# An antibody interface on an actinomycete carrier domain

The site on this carrier domain-containing protein from Actinomycetes poses a mixed chemical problem. A binder has to cover exposed aromatic and aliphatic side chains while also meeting a polar loop flanked by acidic residues. All structures and binding changes here were predicted by computer, with no laboratory measurement.

Target sequence: MDMVSVLKKALSEASEIPVESLQDDAALEQQGISSFQLVTAYVWLENELDISFQGDQMPYSTTVTIAELAKVVEEIRVGA

Starting antibody Fv: VH: QVQLVQSGGGLVKPGGSLRLSCAASGFTIRDNFMSWIRQAPGKGLEWVSDIYGDEGKTEYADFVKGRLTISRDNVKNSMYLHMNSLRVEDTAVYYCARDDDGLDVWGQGTLVTVSA VL: EIVMTQSPGTLSLSPGETATLSCRASQMVNEYNLAWYQQRRGQAPRLLIYGASTRATDTPDRFRGSGSGTDFILTISRLEPEDFAVYYCQYRQIGSITFGQGTKLEIK

This is the structural model for those sequences.
Amino acid sequence: MDMVSVLKKALSEASEIPVESLQDDAALEQQGISSFQLVTAYVWLENELDISFQGDQMPYSTTVTIAELAKVVEEIRVGA
Amino acid sequence: QVQLVQSGGGLVKPGGSLRLSCAASGFTIRDNFMSWIRQAPGKGLEWVSDIYGDEGKTEYADFVKGRLTISRDNVKNSMYLHMNSLRVEDTAVYYCARDDDGLDVWGQGTLVTVSA
Amino acid sequence: EIVMTQSPGTLSLSPGETATLSCRASQMVNEYNLAWYQQRRGQAPRLLIYGASTRATDTPDRFRGSGSGTDFILTISRLEPEDFAVYYCQYRQIGSITFGQGTKLEIK
């Protein structure tokens, strides 16, 4: 599973920004994504992947990039 | 012109109740995380509660134990802290704040004094 | 639960000096969720730094945040009279916000 692709879909659903417009290496805030939209994307991911982020230290700041976020989510998923 | 203006507060006896109000302008409360933070005289900052999401999901610090309840009114663009069964240790300045990559907008603070 | 411990409790310096304020987490934390606040006497706190190192709007460039893992630092270069205040670090996660106990920066 390509975590970057899944994250782009989740962020697109939460922000209404088209997947093809999302950049791996730019901070989410530079792409117009708010911290509220980021957390909304986490909820989408939980449902899509049938997982829970409860008790995990998910990034809350939009200074994260999609590439960095993908690494964090993958580490949590495999550590489960 | 993003702003949070607080009202309410005052002196109340132990076991009493109060409602604190926080009115937002320049942004929509529904689209943001909103928090209550308190600070006892001469002490540090302590998180009380937050509210977010379309459904108005709420979170509370453990010490609240159902005595303090956060709510919002999206039509009035306002947030409230309903305080019941107040104790002397609840004496503090209470701040409302918006959380957007940190608590970036703060109200002016409202003093609550619980004293016999 | 994660505890944020600040040191020193009080730091006495003169204008023009450099302040170094420490914030330590009780376990490894995600630096993206670490923020710093300034509170001047009689005022509400204000956000200075978010994401451990990103300056908030209107934060002077003499304020610099750094660190990762468990150890985070706020550095204030060339201290000005208005910088003598209390500073709080904060860790945010879904369902909780935790503040450090504060460092008071006072004029020597």

Numbering runs sequentially along each chain. Binder residues are marked VH or VL, and unmarked residues belong to the target. Each round applied script-chosen swaps to the parent sequence, meaning the best design up to that point.

## The loop from Gln57 to Thr62

Round 1 tried VL Q27Y/Y91E, and predicted binding was reduced. VL Gln27 had only grazed Gln57, whereas VL Tyr91 had packed against it and formed a hydrogen bond. The variant could not be placed confidently, so any new contacts were unknown.

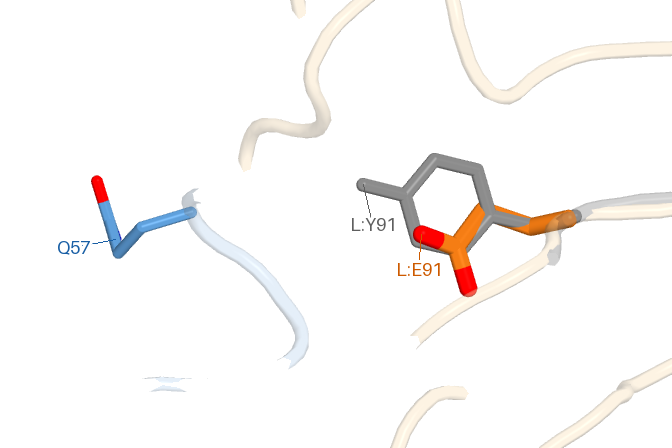
VL Y91E is shown near Gln57, with the old side chain gray, the new one orange and target residues blue. Throughout, dashed lines are the polar contacts of just the one model drawn; some don't hold up in repeat predictions, and the text doesn't count them.

In round 2, VH F33W/D101Y had a strongly negative predicted effect. VH Phe33 had rested against Phe36, Val39 and Tyr60, and VH Asp101 had hydrogen-bonded to Thr62. No reliable pose emerged, perhaps because the larger side chains crowded these contacts.

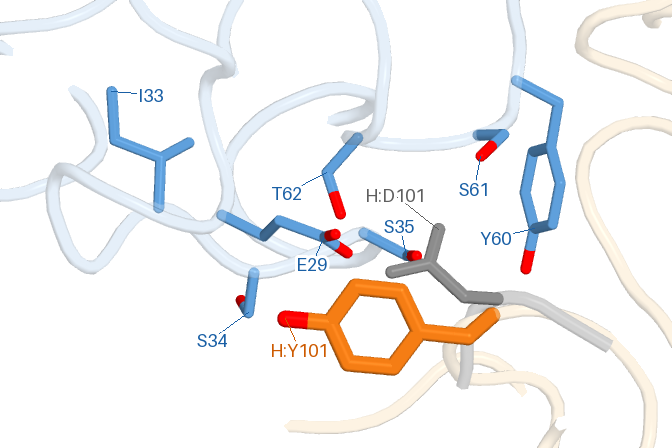
VH D101Y is shown with Glu29, Ser35 and Tyr60 to Thr62.

Round 3 paired VH D101N with VL I94L, was superior by the score and became the parent sequence. VH Asn101 kept the hydrogen bonds to Thr62, added one from its backbone to Ser35, and removed a negative charge near Glu29. VL Leu94 still packed against Tyr60 and gained a backbone hydrogen bond to it. Relief of repulsion plausibly helped, though neither swap was tested alone.

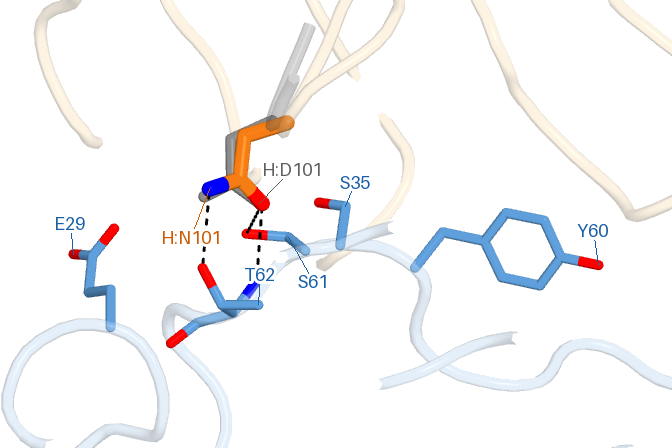
VH D101N is shown with Glu29, Ser35, Ser61 and Thr62.

## The target backbone and the helix around Phe36

With VL Q27S/N33Y in round 4, predicted binding was sharply reduced. VL Asn33 had hydrogen-bonded to the backbone of Met58 and Tyr60, a job for which a compact amide is probably better suited than tyrosine. The variant's placement was too uncertain to confirm this.

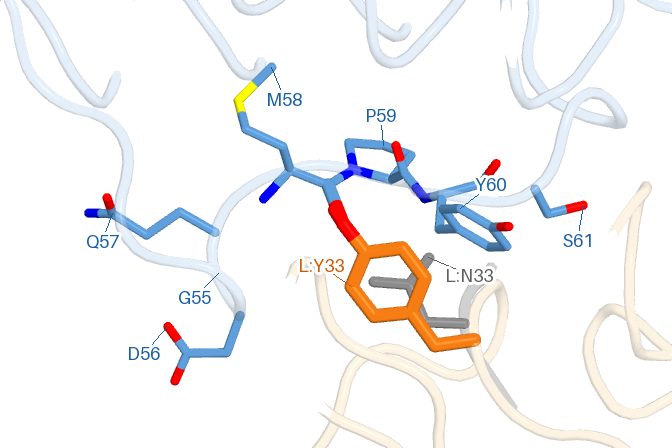
VL N33Y is shown beside the loop from Gly55 to Ser61.

Round 5, VH D100V with VL Y50T, was predicted to destabilize the complex severely and gave no dependable pose. VH Asp100 had hydrogen-bonded to the Ser35 backbone, which a valine side chain cannot do. VL Tyr50 had bonded to Glu29 and leaned on Thr63.

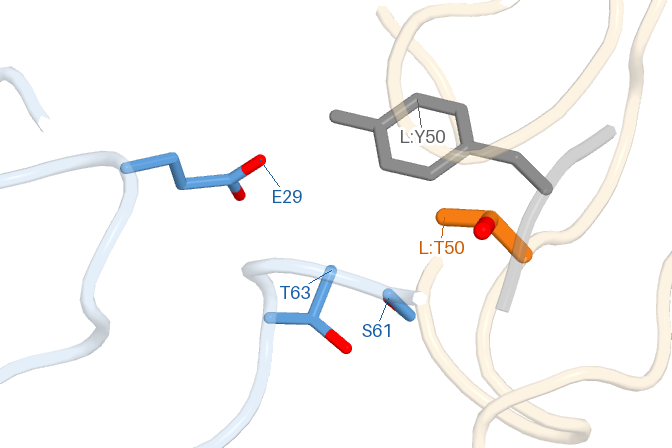
VL Y50T is shown with Glu29, Ser61 and Thr63.

VH D31Y/N32D, in round 6, was inferior by the score. Both original residues had merely brushed Phe36; VH Tyr31 did no more, and VH Asp32 made no lasting contact. These small differences did not explain the decline.

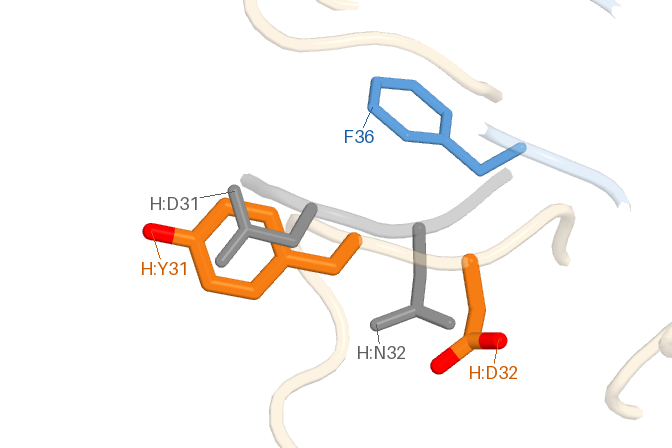
VH D31Y/N32D is shown near Phe36.

Round 7 combined VH G53A/D100L with VL N30Y/L94R, and the predicted effect was strongly negative. The swaps altered residues touching Phe36, Ser35, Gln57 and Tyr60, again removing the carboxylate of VH Asp100. Without a credible pose, no single cause could be picked out.

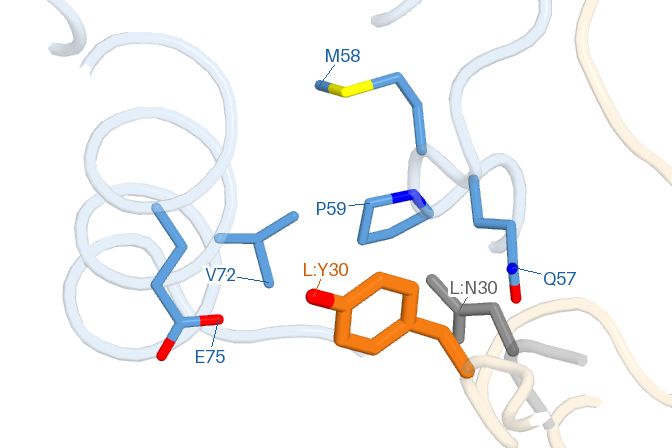
VL N30Y is shown with Gln57 to Pro59, Val72 and Glu75.

## The surface around Tyr60 and Glu68

In round 8, VH N101S with VL Y32D reduced predicted binding. VH Ser101 preserved the hydrogen bonds to Thr62 and added one to Ser35. VL Asp32, however, gave up the tyrosine's packing on Pro59 and replaced its hydrogen bond to Glu68 with a like charge, making it the likelier cause.

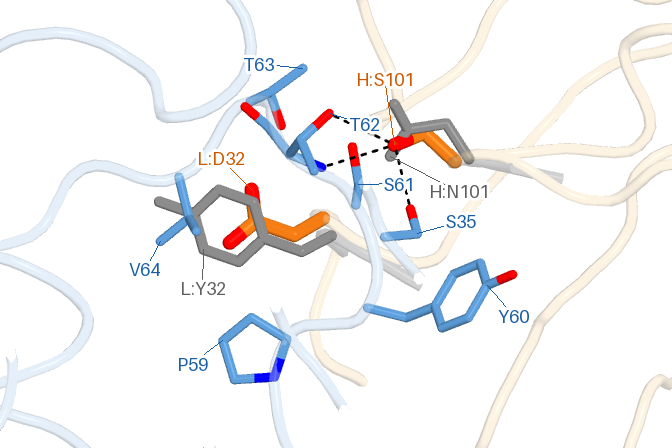
VH N101S and VL Y32D are shown with Ser35 and Pro59 to Val64.

Round 9 introduced VH D100Y and VL R92Y, which proved far inferior by the score. The parent sequence had used these positions to bond to the Ser35 backbone and pack against Tyr60. As with the other replacements of VH Asp100, the model found no convincing pose, though each had come with other swaps.

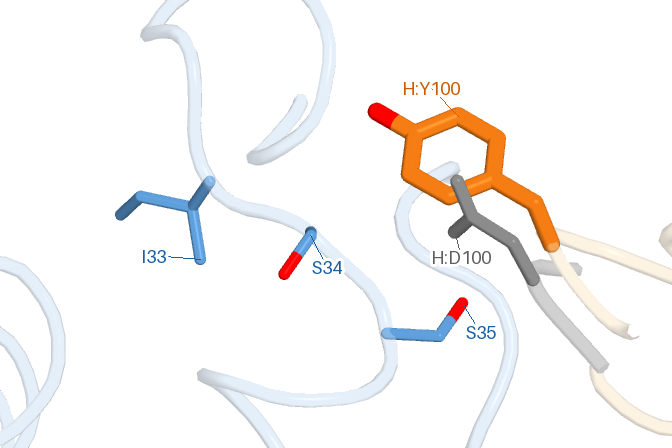
VH D100Y is shown with Ile33, Ser34 and Ser35.

## The hydrophobic patch and the acidic rim

VH I29L/Y52W in round 10 improved predicted binding and was carried forward. VH position 29 made no steady target contact before or after. VH Tyr52 had only skimmed Phe36 and Val39, while the larger tryptophan packed against Phe36, suggesting that better coverage of this ring helped.

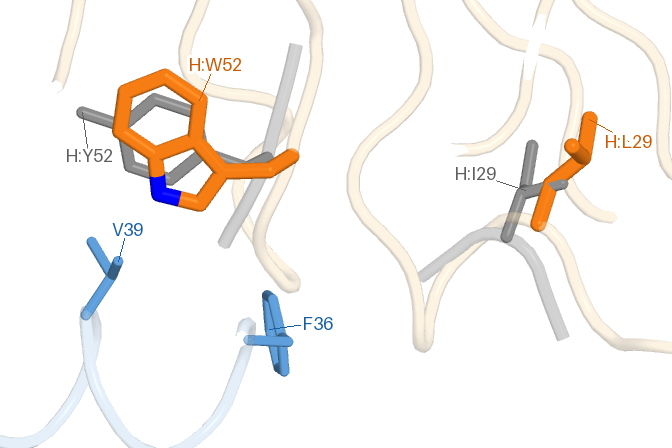
VH Y52W and I29L are shown with Phe36 and Val39.

Round 11 joined VH D99Y to VL N30M/Y50P/L94A, and predicted binding was essentially unchanged. Hydrogen bonds from VH Asp99 to Tyr60 and VL Tyr50 to Glu29 disappeared, as did VL Leu94's packing on Val39. VH Tyr99 gained packing on Ser35 and VL Met30 reached Val72, so gains may have offset losses. The parent sequence was retained.

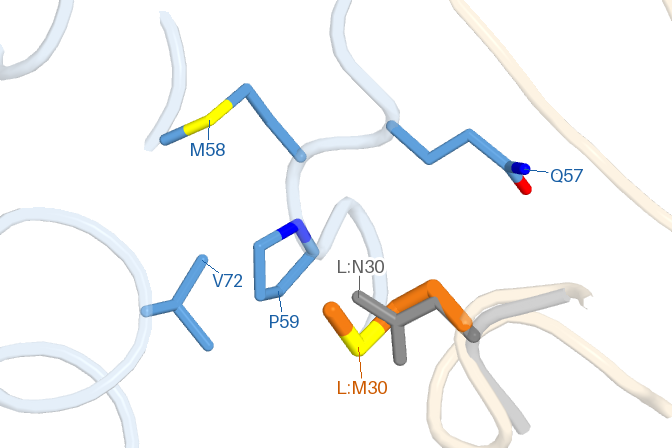
VL N30M is shown with Gln57 to Pro59 and Val72.

For VH D99N with VL N33D in round 12, the predicted effect was negative. The antibody took a different pose: VH Asn99 left Tyr60 for Phe36, and VL Asp33 left the loop for Ser34 and Ser35. Aspartate cannot donate hydrogen bonds as asparagine does, which may have loosened the hold on the loop backbone.

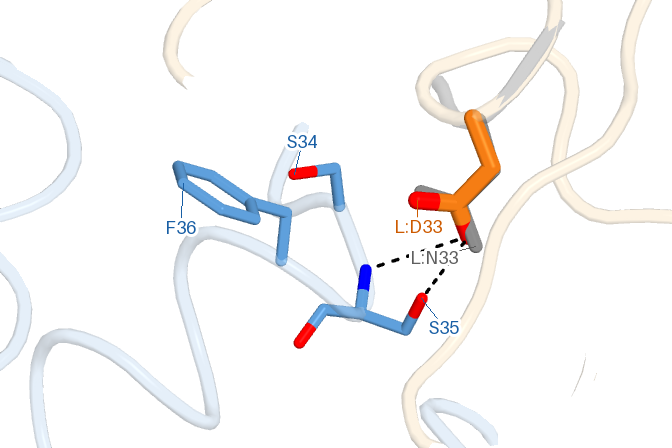
VL N33D is shown with Ser34 to Phe36, with the old binder laid onto the new pose.

Round 13, VL Y50R/Y91F, was predicted to destabilize the complex. VL Arg50 formed a salt bridge with Glu29 but lost the tyrosine's packing there and on Thr63. VL Phe91 touched Gln57 without the former hydrogen bond, and VL Asn33 lost its packing on Pro59 and Tyr60. The charge pair apparently did not offset these losses.

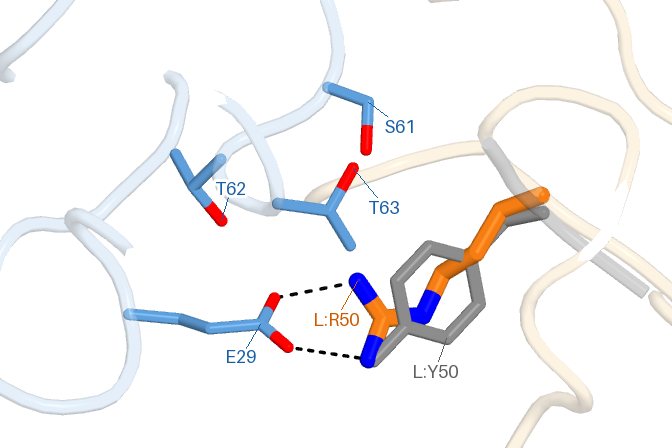
VL Y50R is shown with Glu29 and Ser61 to Thr63.

## The Asp56 edge and the Phe36 face

The lone swap of round 14, VL Q93G, had a positive predicted effect and entered the parent sequence. The glutamine had grazed Asp56 and Gln57, and glycine made no steady contact. Elsewhere, VL Tyr32 gained packing and a backbone hydrogen bond with Ser61, and VL Leu94 reached Tyr42, while VL Asn33 lost contact with Tyr60. The benefit was probably indirect, with glycine letting the loops settle differently.

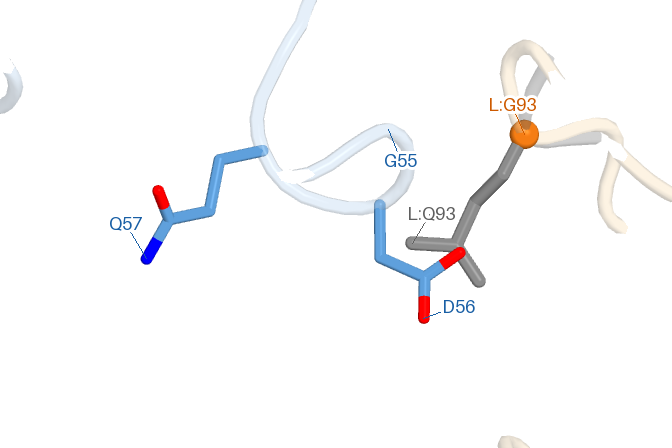
VL Q93G is shown with Gly55, Asp56 and Gln57.

Round 15 tested VH W52I/G53S, and predicted binding was reduced. VH Trp52 had by then covered Phe36, Val39 and Val43, whereas VH Ile52 and Ser53 only brushed Phe36. Losing that coverage with nothing in its place was the likely cost.

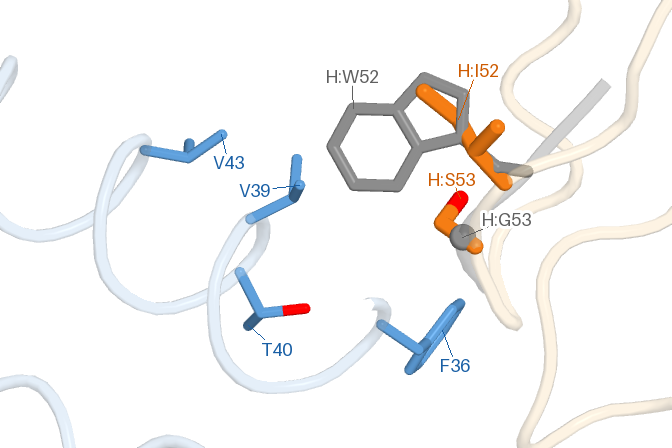
VH W52I/G53S is shown with Phe36, Val39, Thr40 and Val43.

In round 16, VL Y32F/Y91K was far inferior by the score. VL Phe32 kept the ring packing but lost the hydrogen bonds to Glu68 and the Ser61 backbone. VL Lys91 formed a salt bridge with Asp56, while VH Phe33 and VH Asp99 lost Tyr60. Either the missing hydroxyl or the disturbance around Tyr60 could have contributed.

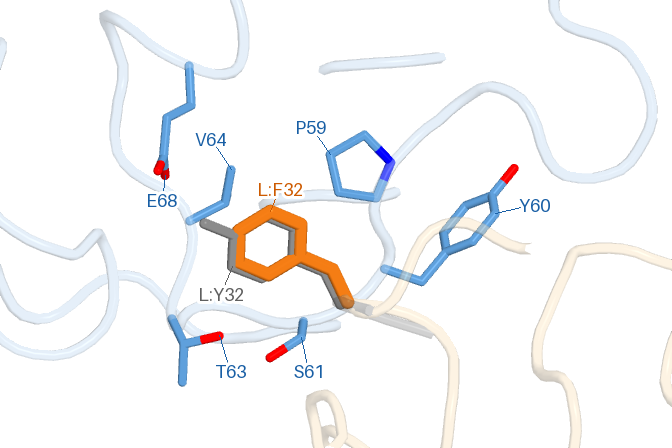
VL Y32F is shown with Pro59 to Ser61, Thr63, Val64 and Glu68.

Round 17 made VH W52F and VL N30T/N33D/R92H, with a large reduction in predicted binding. The old residues had touched the Phe36 patch and the loop from Gln57 to Tyr60, and the variant had no trustworthy pose. VL N33D, shared with round 12, was a suspect but was never isolated.

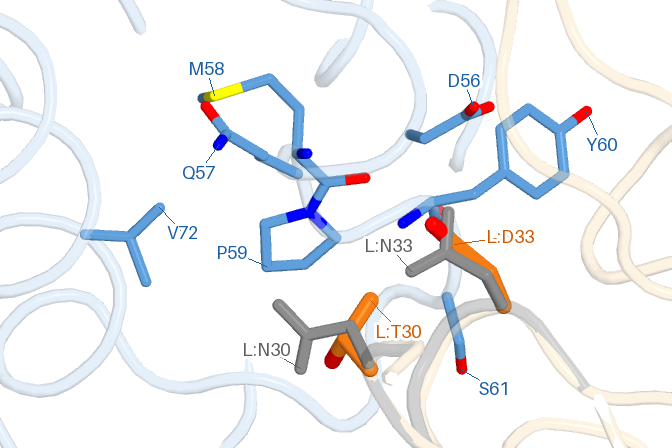
VL N33D and N30T are shown with Asp56 to Ser61 and Val72, with the variant laid onto the earlier design's pose.

VH W52D/D54L with VL N30T/E31K, in round 18, was predicted to stabilize the complex and was kept. VH Asp52 touched Phe36 but not the valines, and VH Leu54 added packing on Phe36, possibly compensating for the tryptophan. VL Thr30 settled against Gln57, and VL Asn33 regained Tyr60. VL Lys31 made no steady contact, though its charge may suit this acidic target.

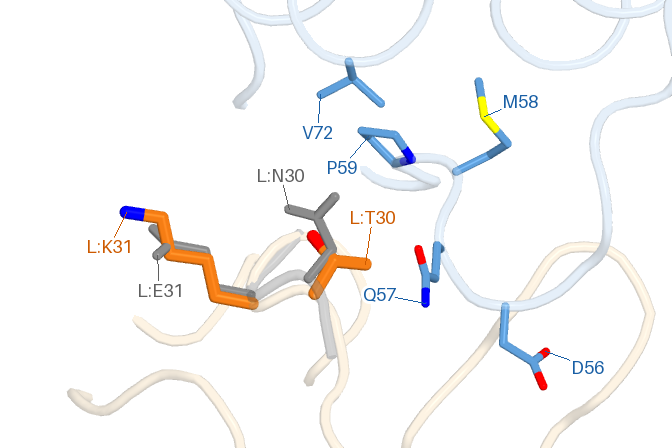
VL N30T/E31K is shown with Asp56 to Pro59 and Val72.

## The complete interface

Round 18 gave the best design overall, far superior to the start by the score and with a confidently predicted interface. It carried VH I29L/Y52D/D54L/D101N and VL N30T/E31K/Q93G/I94L.

Final antibody Fv: VH: QVQLVQSGGGLVKPGGSLRLSCAASGFTLRDNFMSWIRQAPGKGLEWVSDIDGLEGKTEYADFVKGRLTISRDNVKNSMYLHMNSLRVEDTAVYYCARDDNGLDVWGQGTLVTVSA VL: EIVMTQSPGTLSLSPGETATLSCRASQMVTKYNLAWYQQRRGQAPRLLIYGASTRATDTPDRFRGSGSGTDFILTISRLEPEDFAVYYCQYRGLGSITFGQGTKLEIK

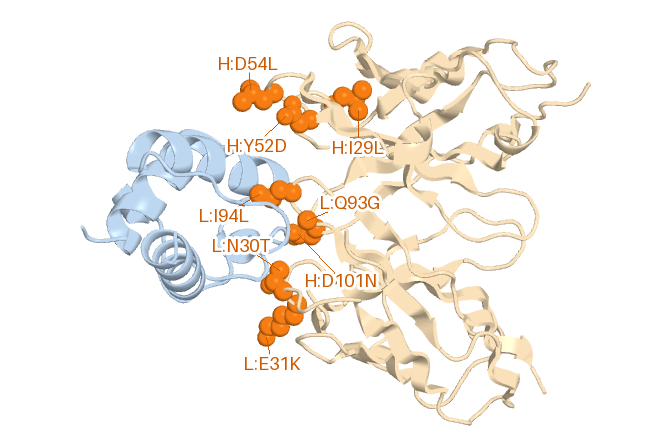
The final complex is shown with the target pale blue, the binder pale orange and side chains that differ from the start as orange spheres.

The predictions favored hydrophobic cover for Phe36, Val39, Tyr42 and Tyr60, shared among VH Phe33, VH Leu54 and VL Leu94. Tryptophan at VH position 52 also served, but was dispensable in the design that had VH Leu54.

Along the polar surface, they favored compact hydrogen-bonding side chains: VH Asp100 at the Ser35 backbone, neutral VH Asn101 at Thr62, and VL Asn33 at the Met58 and Tyr60 backbone. VL Tyr32 supplied both a ring for Pro59 and Val64 and a hydroxyl for Glu68. Glycine at VL position 93 was the only gain traced to a single swap.

The predictions argued against placing acids next to Glu29 or Glu68, putting large or nonpolar replacements at those compact polar positions, and trading established contacts for a salt bridge. Because most swaps came in groups, these preferences remain inferences.